Reading an Antibody Interface on RuvA, Swap by Swap

The target is RuvA, the Holliday junction branch migration complex subunit RuvA from Bacteria. It helps the RuvB motor move DNA crossovers during recombination and repair. The sequence used here may be only one domain of it.

Target sequence: MISYLEGEIKKITDDYVIVVVNNVGYQVFLSSKIRAGLKEGERTSLFVHEYLRENARELYGFASHAELEFFWRLLDISGVGPRMAMNIIALGSIEELVKNIEKGNIDYISQVSGVGKKTAQKIVIELKGKLDLTGSEEEDQEVITALKNLGYTKSQAREAVRKVSKDVTDTGDKVREALRYLSK

The binder is an antibody Fv, made of a heavy-chain domain (VH) and a light-chain domain (VL). Residues are numbered sequentially along each chain as shown, not by an antibody scheme.

Starting design, VH then VL: VH: EVQLVESGPALVKPTQTLTLTCSFSGFSLNTDGIEISWIRQPPGKALEWLALIYYLVYLYYITYSSSLKTRLTISKDTSKSQVVLTMTNMDPVDTATYYCARMNLPLEPFEELLDLWGRGTLVTVSS VL: QPVLTQPPSASGTPGQRVTISCSGSSSNFGNYDVSWYQQVPGTAPKLLIYGNSNRPSGVPDRFSGSKSATSASLAISGLQSEDEADYYCAAYRYYPKRYTVFGGGTKLTVL

Predicted complex (target, then binder):
Amino acid sequence: MISYLEGEIKKITDDYVIVVVNNVGYQVFLSSKIRAGLKEGERTSLFVHEYLRENARELYGFASHAELEFFWRLLDISGVGPRMAMNIIALGSIEELVKNIEKGNIDYISQVSGVGKKTAQKIVIELKGKLDLTGSEEEDQEVITALKNLGYTKSQAREAVRKVSKDVTDTGDKVREALRYLSK
Amino acid sequence: EVQLVESGPALVKPTQTLTLTCSFSGFSLNTDGIEISWIRQPPGKALEWLALIYYLVYLYYITYSSSLKTRLTISKDTSKSQVVLTMTNMDPVDTATYYCARMNLPLEPFEELLDLWGRGTLVTVSS
Amino acid sequence: QPVLTQPPSASGTPGQRVTISCSGSSSNFGNYDVSWYQQVPGTAPKLLIYGNSNRPSGVPDRFSGSKSATSASLAISGLQSEDEADYYCAAYRYYPKRYTVFGGGTKLTVL
């Protein structure tokens, strides 16, 4: 099973890219959000899911393991295919998606073309029981604010904070650990 | 210090429900990439995986051994730093040492997988 | 879920190379990540190899792992008396569901 690709971007289309790895071109479906950050000729690395159809093999790509894991959770829901799952993830950050699911906001999910109210409700119901938002907002906000004051974007700061071990409890130590990730 | 300790009854009667607690310190269960598994080992026999709970991006995912899934329930209490396994309808063949184990699953290619096991707790099911 | 078959025992003398095999019964064994665990009698298992061939920090480089489409191997070079233990292969699957399957174990005797 192919799970990770690192190579040069040969072509960017409206729904997929071709990534060349050791002279082999892999067609990888990507959200418009991820494609917008890519340029032909650049090297990239992608976490991928190989989706097997009866007469086809498709690769779906993500910028992080967190996105790939959330994609798997969506695929586990009856009536959710890989295109629908990818498009739901592309609505915004994983944090924004989780907050809307916690609030029961089916309209957020149904923004995706082809996602009706019944399917959106099923997604909300299936995922809501698996969520844990305890403690993350208040503790993260101080660290995120500190990183933003150092010149990082909100998105960069949130991703870096996510990498900090929960074993680290001091705000100053959290900032130091997040900066190590960001300086790589 | 990071550690895990299994606790529960040393002796259980047939048909009773077993409840095992994995108490841990030095880490938080809602850390991305953390997996807690339950594994048992009958005396002198092989390891058998029972269940896991895995955390990534605000979501917990739970899987059970396919042969035992109707008898197993895993739950968490993040505030108490505990993961609980319940196994129904105990039988003498379920006599084993029960372990909980943490796996720090790699999220990036440069990261390594790290394991941490409890000491195990022997559960005997009377005949 | 696959069945993992290991030889029940293996032996070697100090300094030798010993190989322990792990055979998968499933045609999709290639979709699993293989790990190896060492268990000294009376203690909990400890990870030696993950992701088919990677060693966690603190595991000596004389332990090595490999995997093919149908089998996996643990090799121990420069065998030492402290290597006398039980060795388990395990197959891990990420999708569609995360789970582990253990092999039957191999008792290694250092002669």

The site on RuvA mixes helices, strands and loops. Greasy side chains such as Phe70, Trp72, Leu75, Ile94, Val98, Leu131 and Leu133 lie among acids (Glu69, Asp76, Asp132, Glu138, Glu139) and bases (Arg73, Lys130, Arg162). In the starting model, CDR-H2 of VH covers much of this surface, while CDR-L3 of VL reaches target Trp72, Leu75, Asp76 and Glu69.

Everything below, structures and binding outcomes alike, is computed and not measured in a laboratory. Each design is compared with the current lead, which at first is the starting design.

1. Two swaps fall in CDR-H1: VH Gly26 becomes arginine (G26R) and VH Asp32 becomes glutamate (D32E). How does the pair fare? Prediction: this design is predicted to bind far more weakly, so the starting design stays the current lead. Before the change, Gly26 only grazes target Asp167 and Asp32 only grazes target Arg162. Afterward, neither new side chain can be placed reliably in the model. D32E even keeps the negative charge, so the contacts don't explain so large a drop, and the two swaps can't be separated.

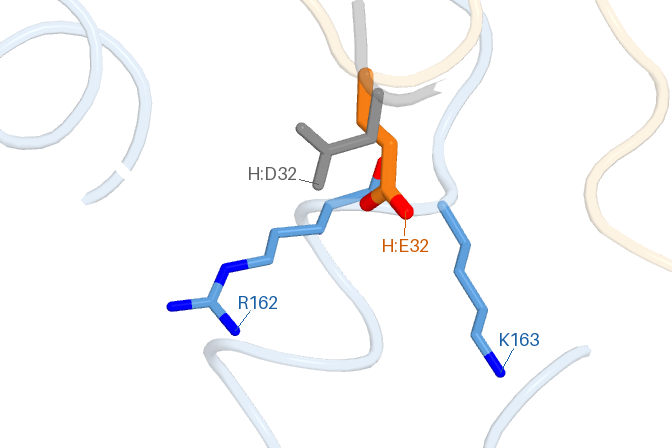
Close-up of VH D32E, with the old side chain in gray, the new one in orange and target residues Arg162 and Lys163 in blue. These views use one predicted model apiece and draw its polar contacts as dashes; the text follows the consensus of the predictions, so the two can differ.

2. Now VH Ser28 in CDR-H1 becomes asparagine (S28N) and VH Asn104 in CDR-H3 becomes histidine (N104H). Better or worse? Prediction: the pair is predicted to be advantageous, a plain gain, and both swaps are carried forward in the new current lead. The contacts don't show why. Ser28 had rested against target Lys166, and its backbone hydrogen-bonded to target Asp167, whereas Asn28 holds no lasting contact. Residue 104 has none before or after. Which swap helps is unknown.

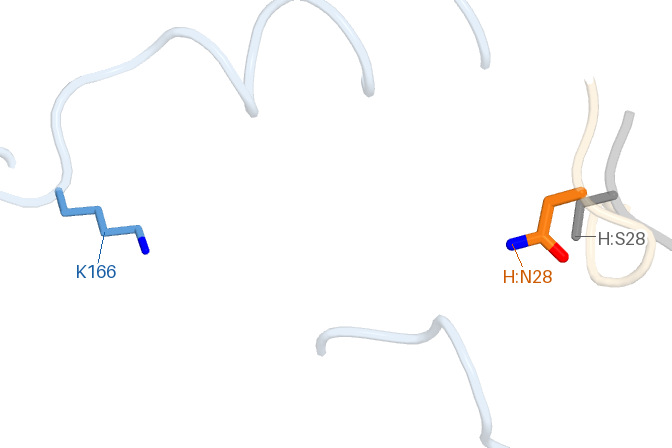
Close-up of VH S28N beside target Lys166.

3. VH Asn30 in CDR-H1 becomes serine (N30S), and VH Leu59 in CDR-H2 becomes methionine (L59M). What follows? Prediction: binding is predicted to be far weaker, and the current lead keeps Asn30 and Leu59. Asn30 had hydrogen-bonded to target Asp132 and to the backbone of target Thr134, while Ser30 merely brushes target Arg162. Leu59 had touched target Phe70, Lys130 and Leu131, and Met59 keeps only Leu131. The binder also settles differently, with VH Tyr58 now meeting target Glu137. Serine's shorter side chain may reach less well, but the swaps came together, so neither can be blamed alone.

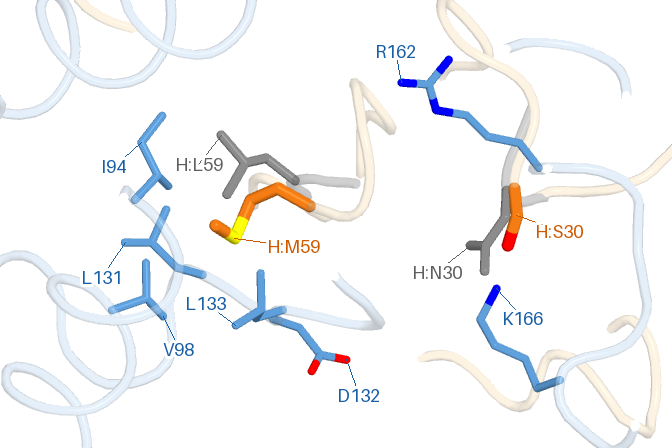
Close-up of VH L59M and N30S, the old binder laid onto the new pose, with target Val98, Leu131, Asp132 and Arg162 among the residues drawn.

4. Take VH Leu59 again, this time alone, and make it isoleucine (L59I). Does so small a change matter? Prediction: it is predicted to bind far more tightly, and L59I joins S28N and N104H in the current lead. Ile59 gives up target Lys130 but sits against Phe70, Val98, Leu131 and Leu133, all nonpolar. The pose shifts too: the backbone of VH Tyr58 now pairs with target Gly135 instead of Asp132, its side chain meets Glu139, and the backbone of VH Tyr60 pairs with Asp132. A likely reason is that a compact greasy side chain suits this greasy patch.

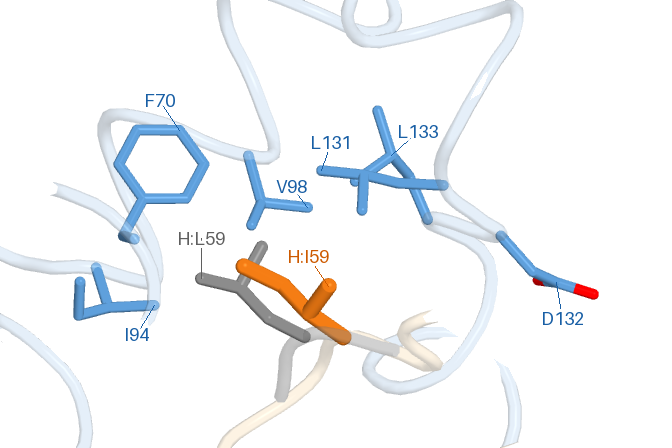
Close-up of VH L59I, the old binder laid onto the new pose, with target Phe70, Val98, Leu131 and Leu133 among the residues drawn.

5. In the middle of CDR-H2, VH Tyr60 becomes threonine (Y60T). Can a smaller hydroxyl side chain stand in? Prediction: the swap is predicted to be severely damaging, and the current lead keeps Tyr60. That tyrosine lies against target Asp132 and Glu138, hydrogen-bonds to Glu138 and pairs through its backbone with Asp132. Thr60 hydrogen-bonds to Asp132, but its backbone pairs with target Lys130 and the Glu138 contact disappears. VH Asn30 gains bonds to Asp132 and Thr134, yet VH Tyr54 loses Glu69. Threonine, with no ring, probably covers too little surface.

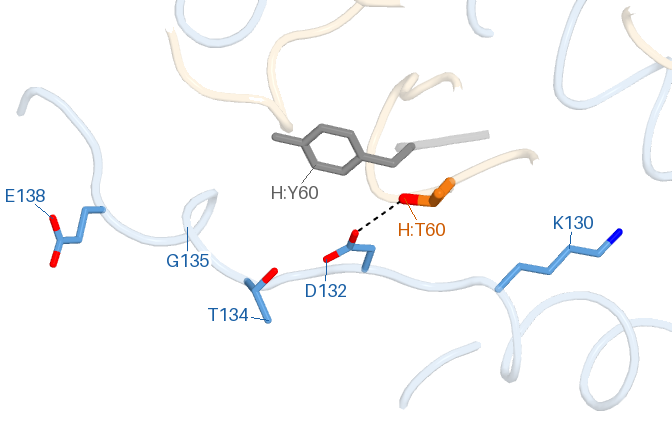
Close-up of VH Y60T, with target Lys130, Asp132 and Glu138 among the residues drawn.

6. VH Tyr54, also in CDR-H2, becomes histidine (Y54H). Will one ring do as well as another? Prediction: binding is predicted to be much weaker, and Tyr54 stays. The tyrosine lies against target Glu69, while His54 finds no lasting partner. The pose moves, and VH Leu56 loses target His65 and Ala66. VH Tyr58 regains Val98 and Leu133 but gives up its backbone pairing with Gly135. The smaller, more polar ring may simply cover less of the target.

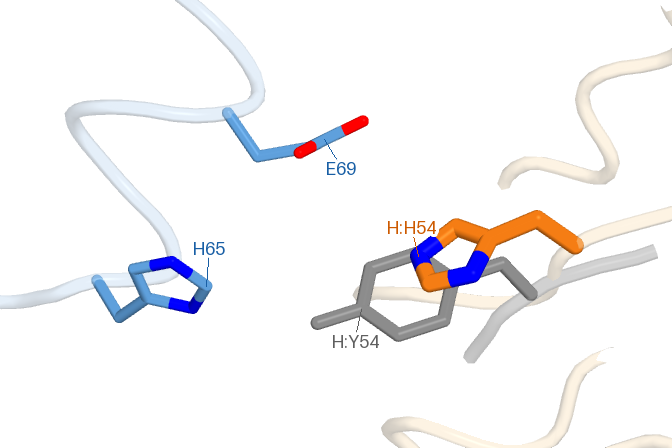
Close-up of VH Y54H near target His65 and Glu69.

7. VH Asp32 in CDR-H1 becomes asparagine (D32N) while VH Tyr58 in CDR-H2 becomes lysine (Y58K). With acids nearby, might a lysine pay off? Prediction: this design is predicted to bind more weakly, a plain loss rather than a drastic one, and the lead is unchanged. Tyr58 had touched target Glu95, Gly135, Ser136 and Glu139, with a hydrogen bond to Glu139. Lys58 keeps only backbone hydrogen bonds, now to target Thr134. Asn32 has no lasting contact, where Asp32 had grazed Arg162. Losing the broad aromatic side chain may cost more than the new charge returns, though D32N may contribute.

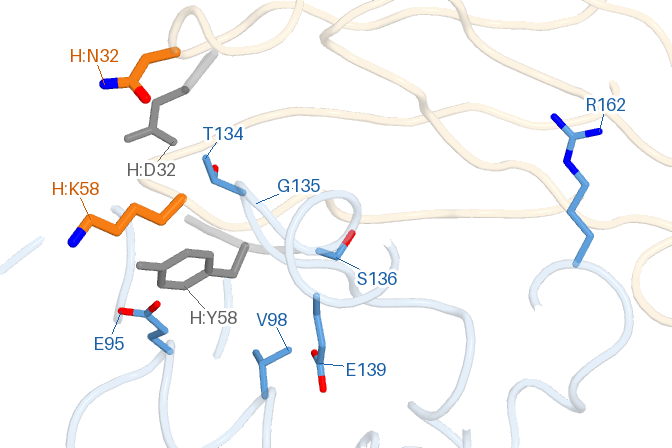
Close-up of VH Y58K and D32N, with target Glu95, Ser136, Glu139 and Arg162 among the residues drawn.

8. VH Asn30 in CDR-H1 becomes tyrosine (N30Y), and VH Pro109 in CDR-H3 becomes isoleucine (P109I). Does a larger side chain at 30 help? Prediction: the pair is predicted to be severely damaging, and neither swap is kept. Locally, Tyr30 looks busy: it hydrogen-bonds to target Asp132 and Thr134 and touches Asp132, Gly135 and Lys166, though it loses Asn30's bond to Glu138. Ile109 loses target Tyr4, which Pro109 had covered. Elsewhere VH Leu56 leaves His65, and VH Tyr58 leaves Gly135 and Glu139. New contacts at one position evidently need not improve the whole, and the blame can't be divided.

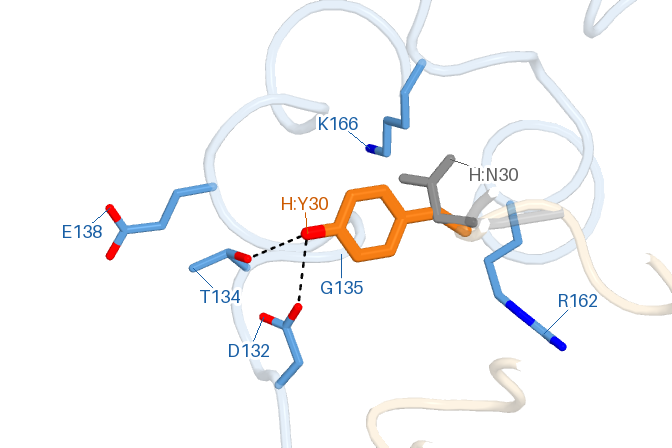
Close-up of VH N30Y, with target Asp132, Thr134, Glu138 and Lys166 among the residues drawn.

9. One swap now falls in each chain: VH Tyr60 becomes leucine (Y60L), and VL Tyr95 in CDR-L3 becomes histidine (Y95H). What is the combined effect? Prediction: binding is predicted to be far weaker, so both tyrosines remain in the lead. Leu60 keeps only a backbone pairing, now with target Lys130, and loses Asp132 and Glu138. His95 still touches target Trp72 and Leu75 but not His49. Leucine can't hydrogen-bond through its side chain, which may matter beside those acids, but this design alone can't apportion the loss.

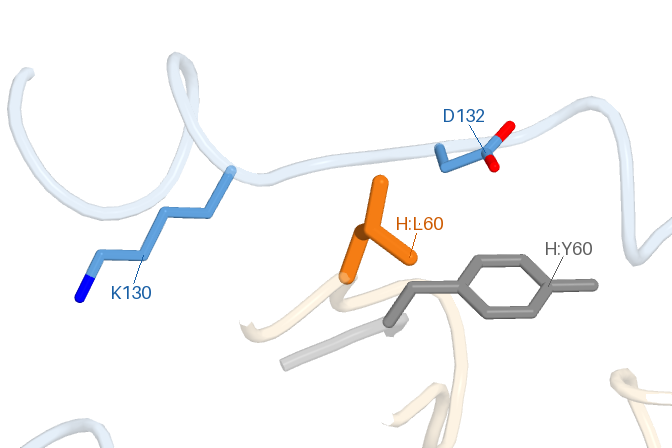
Close-up of VH Y60L, the old binder laid onto the new pose, with target Lys130 and Asp132.

10. Two CDR-H2 swaps come next: VH Val57 becomes asparagine (V57N) and VH Tyr60 becomes histidine (Y60H). Could polar side chains serve here? Prediction: together they are predicted to be severely damaging, and the lead stands. Asn57 still touches target Ala66 and Ile94 but not Arg162. His60 keeps contact and a hydrogen bond with Asp132, yet loses Glu138, and its backbone pairs with Lys130. VH Lys76, in the framework, also loses its salt bridge to Glu138. Asparagine's polarity may suit Ala66 and Ile94 poorly, but the two effects are mixed.

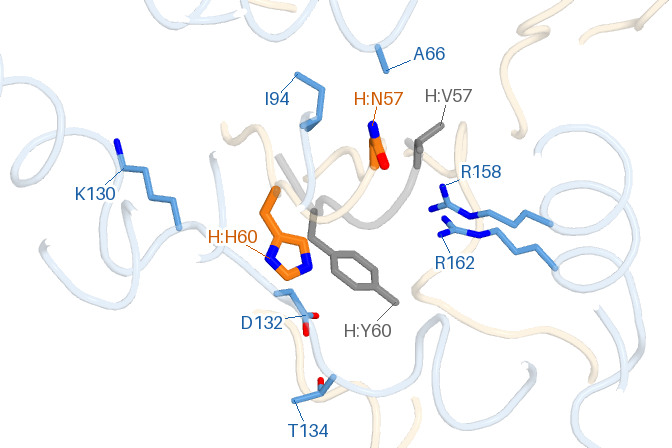
Close-up of VH Y60H and V57N, with target Ala66, Ile94, Asp132 and Arg162 among the residues drawn.

11. VH Tyr61 in CDR-H2 becomes alanine (Y61A), and VL Tyr95 in CDR-L3 becomes leucine (Y95L). Can the interface spare two rings? Prediction: this design is predicted to bind far more weakly, and both tyrosines stay. Tyr61 had covered target Glu69, Arg73 and Leu131, and Tyr95 had covered His49, Trp72 and Leu75. The model places neither replacement dependably. Lost aromatic surface is a reasonable suspect, with the share of each swap unknown.

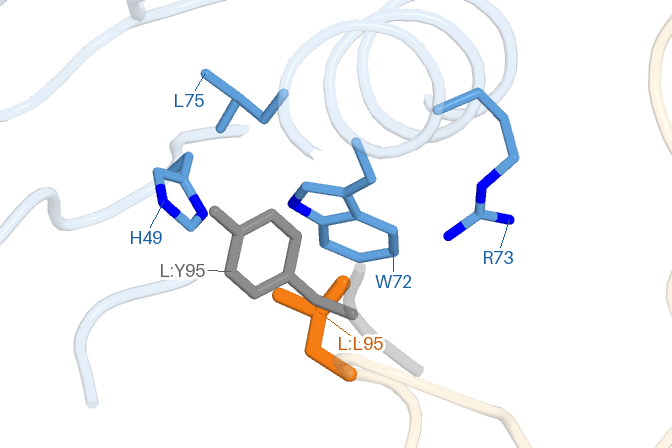
Close-up of VL Y95L, with target His49, Trp72, Arg73 and Leu75.

12. Charge enters CDR-H2: VH Val57 becomes arginine (V57R) and VH Tyr60 becomes aspartate (Y60D). Do the charges find partners? Prediction: the pair is predicted to be severely damaging, and it is dropped. Val57 had touched target Ala66, Ile94 and Arg162, and Tyr60 had met Asp132 and Glu138. Neither new side chain has a trustworthy position. Like charges may repel, arginine near Arg162 and aspartate near the two acids, but the swaps aren't separated.

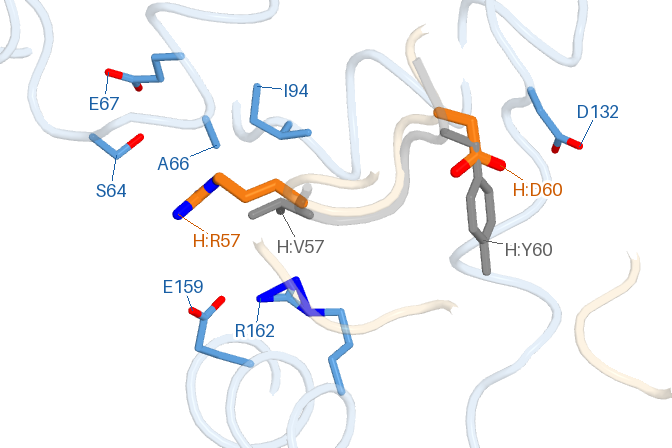
Close-up of VH V57R and Y60D, the variant laid onto the earlier design's pose, with target Ala66, Ile94, Asp132 and Arg162 among the residues drawn.

13. VH Tyr55 becomes leucine (Y55L) and VH Val57 becomes phenylalanine (V57F), both in CDR-H2. Does more grease at 57 help? Prediction: binding is predicted to be much weaker, and the lead keeps Tyr55 and Val57. Leu55 gains target Lys166, where Tyr55 had only grazed Gly135. Phe57 holds Ala66 and Arg162 but loses Ile94. The pose shifts, costing VH Tyr58 its contacts with Gly135 and Glu139. Phenylalanine may be too bulky for this spot, although Y55L could share the blame.

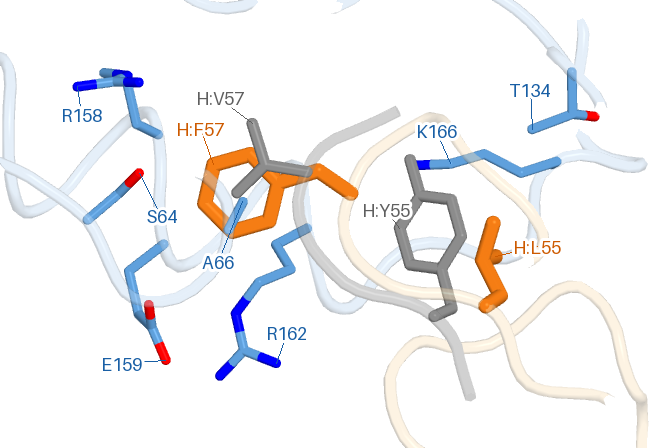
Close-up of VH V57F and Y55L, with target Ala66, Arg162 and Lys166 among the residues drawn.

14. VH Asp32 in CDR-H1 becomes proline (D32P), with nothing else altered. Is this residue, at the edge of the contact, free to change? Prediction: the swap is predicted to be severely damaging, and Asp32 stays. Its only contact had been a light one with target Arg162, and Pro32 has no dependable position. Losing a negative charge beside a positive one may contribute, but so slight a contact hardly explains the size of the effect.

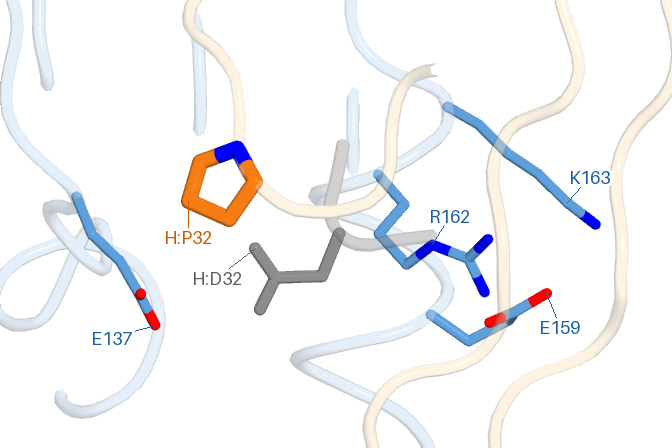
Close-up of VH D32P, with target Glu137, Glu159, Arg162 and Lys163.

15. VH Tyr60 becomes tryptophan (Y60W), alone. Is a large aromatic ring enough? Prediction: binding is predicted to be far weaker, and Tyr60 is retained. Trp60 keeps its backbone pairing and side-chain contact with target Asp132 but loses Glu138 entirely. VH Thr78, in the framework, loses Glu138 as well, and VL Arg98 no longer rests against Glu69. Aromatic bulk evidently doesn't replace tyrosine's particular mix of ring and hydroxyl.

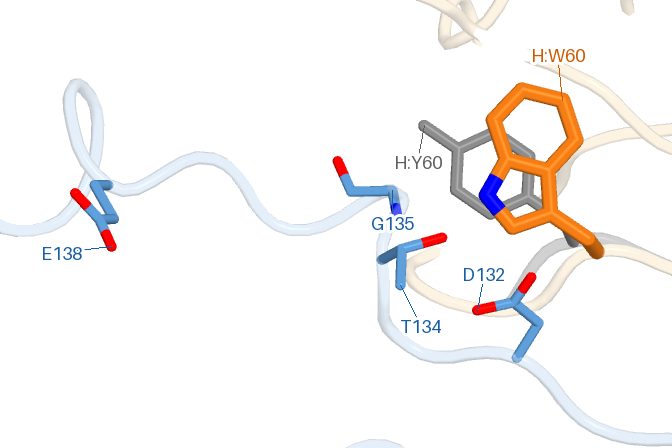
Close-up of VH Y60W, with target Asp132, Thr134, Gly135 and Glu138.

16. VL Tyr95 in CDR-L3 becomes histidine (Y95H), this time by itself. How much rests on it? Prediction: the swap is predicted to be severely damaging on its own, and the lead keeps Tyr95. His95 still touches target Trp72 and picks up Met1, but loses His49 and Leu75. Across the interface, VH Tyr58 gives up Gly135 and Glu139, and VH Ile59 loses Leu133. The smaller, more polar ring is probably a poorer match for Trp72 and Leu75.

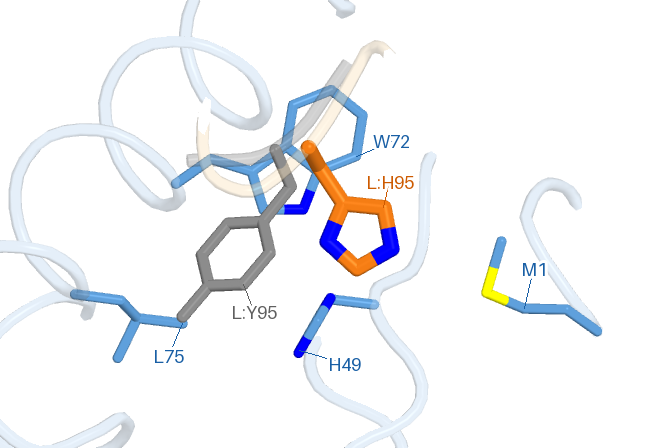
Close-up of VL Y95H, with target Met1, His49, Trp72 and Leu75.

The overall best is therefore the design carrying VH S28N, N104H and L59I. It is predicted to bind far more tightly than the starting design, and its modelled interface deserves moderate confidence.

Final design, VH then VL: VH: EVQLVESGPALVKPTQTLTLTCSFSGFNLNTDGIEISWIRQPPGKALEWLALIYYLVYIYYITYSSSLKTRLTISKDTSKSQVVLTMTNMDPVDTATYYCARMHLPLEPFEELLDLWGRGTLVTVSS VL: QPVLTQPPSASGTPGQRVTISCSGSSSNFGNYDVSWYQQVPGTAPKLLIYGNSNRPSGVPDRFSGSKSATSASLAISGLQSEDEADYYCAAYRYYPKRYTVFGGGTKLTVL

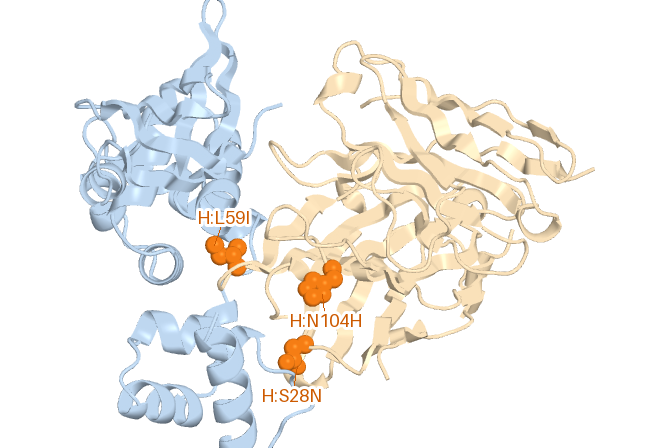
The whole final complex, with the target in pale blue, the binder in pale orange and the side chains that differ from the start as orange spheres.

What does this target want from a binder? The predictions favor a CDR-H2 rich in tyrosine around a greasy center. At VH 59, isoleucine is favored over leucine against target Phe70, Val98, Leu131 and Leu133; methionine fared badly, but only alongside N30S. At VH 60, tyrosine is the clearest requirement: threonine and tryptophan each fail alone, leucine, histidine and aspartate fail in pairs, and none keeps a modelled contact with Glu138. Tyrosine is also favored at VH 54, facing Glu69, and at VL 95, over Trp72 and Leu75, since histidine alone is predicted to be damaging at either.

Other positions carry more doubt. Valine at VH 57 looks preferable to asparagine, arginine or phenylalanine, and tyrosine at VH 58 to lysine, but those swaps always had partners. The same caution covers VH Asn30, Tyr61 and Pro109. At VH 32 the predictions favor aspartate and warn against proline, for reasons the contacts don't make clear. The gain from S28N with N104H is equally unexplained.

What to avoid, then, is trading these tyrosines for smaller or more polar side chains, and probably placing acids beside Asp132 and Glu138 or bases beside Arg162. A new contact at one position is no guarantee either, because a shift in pose can cost contacts elsewhere.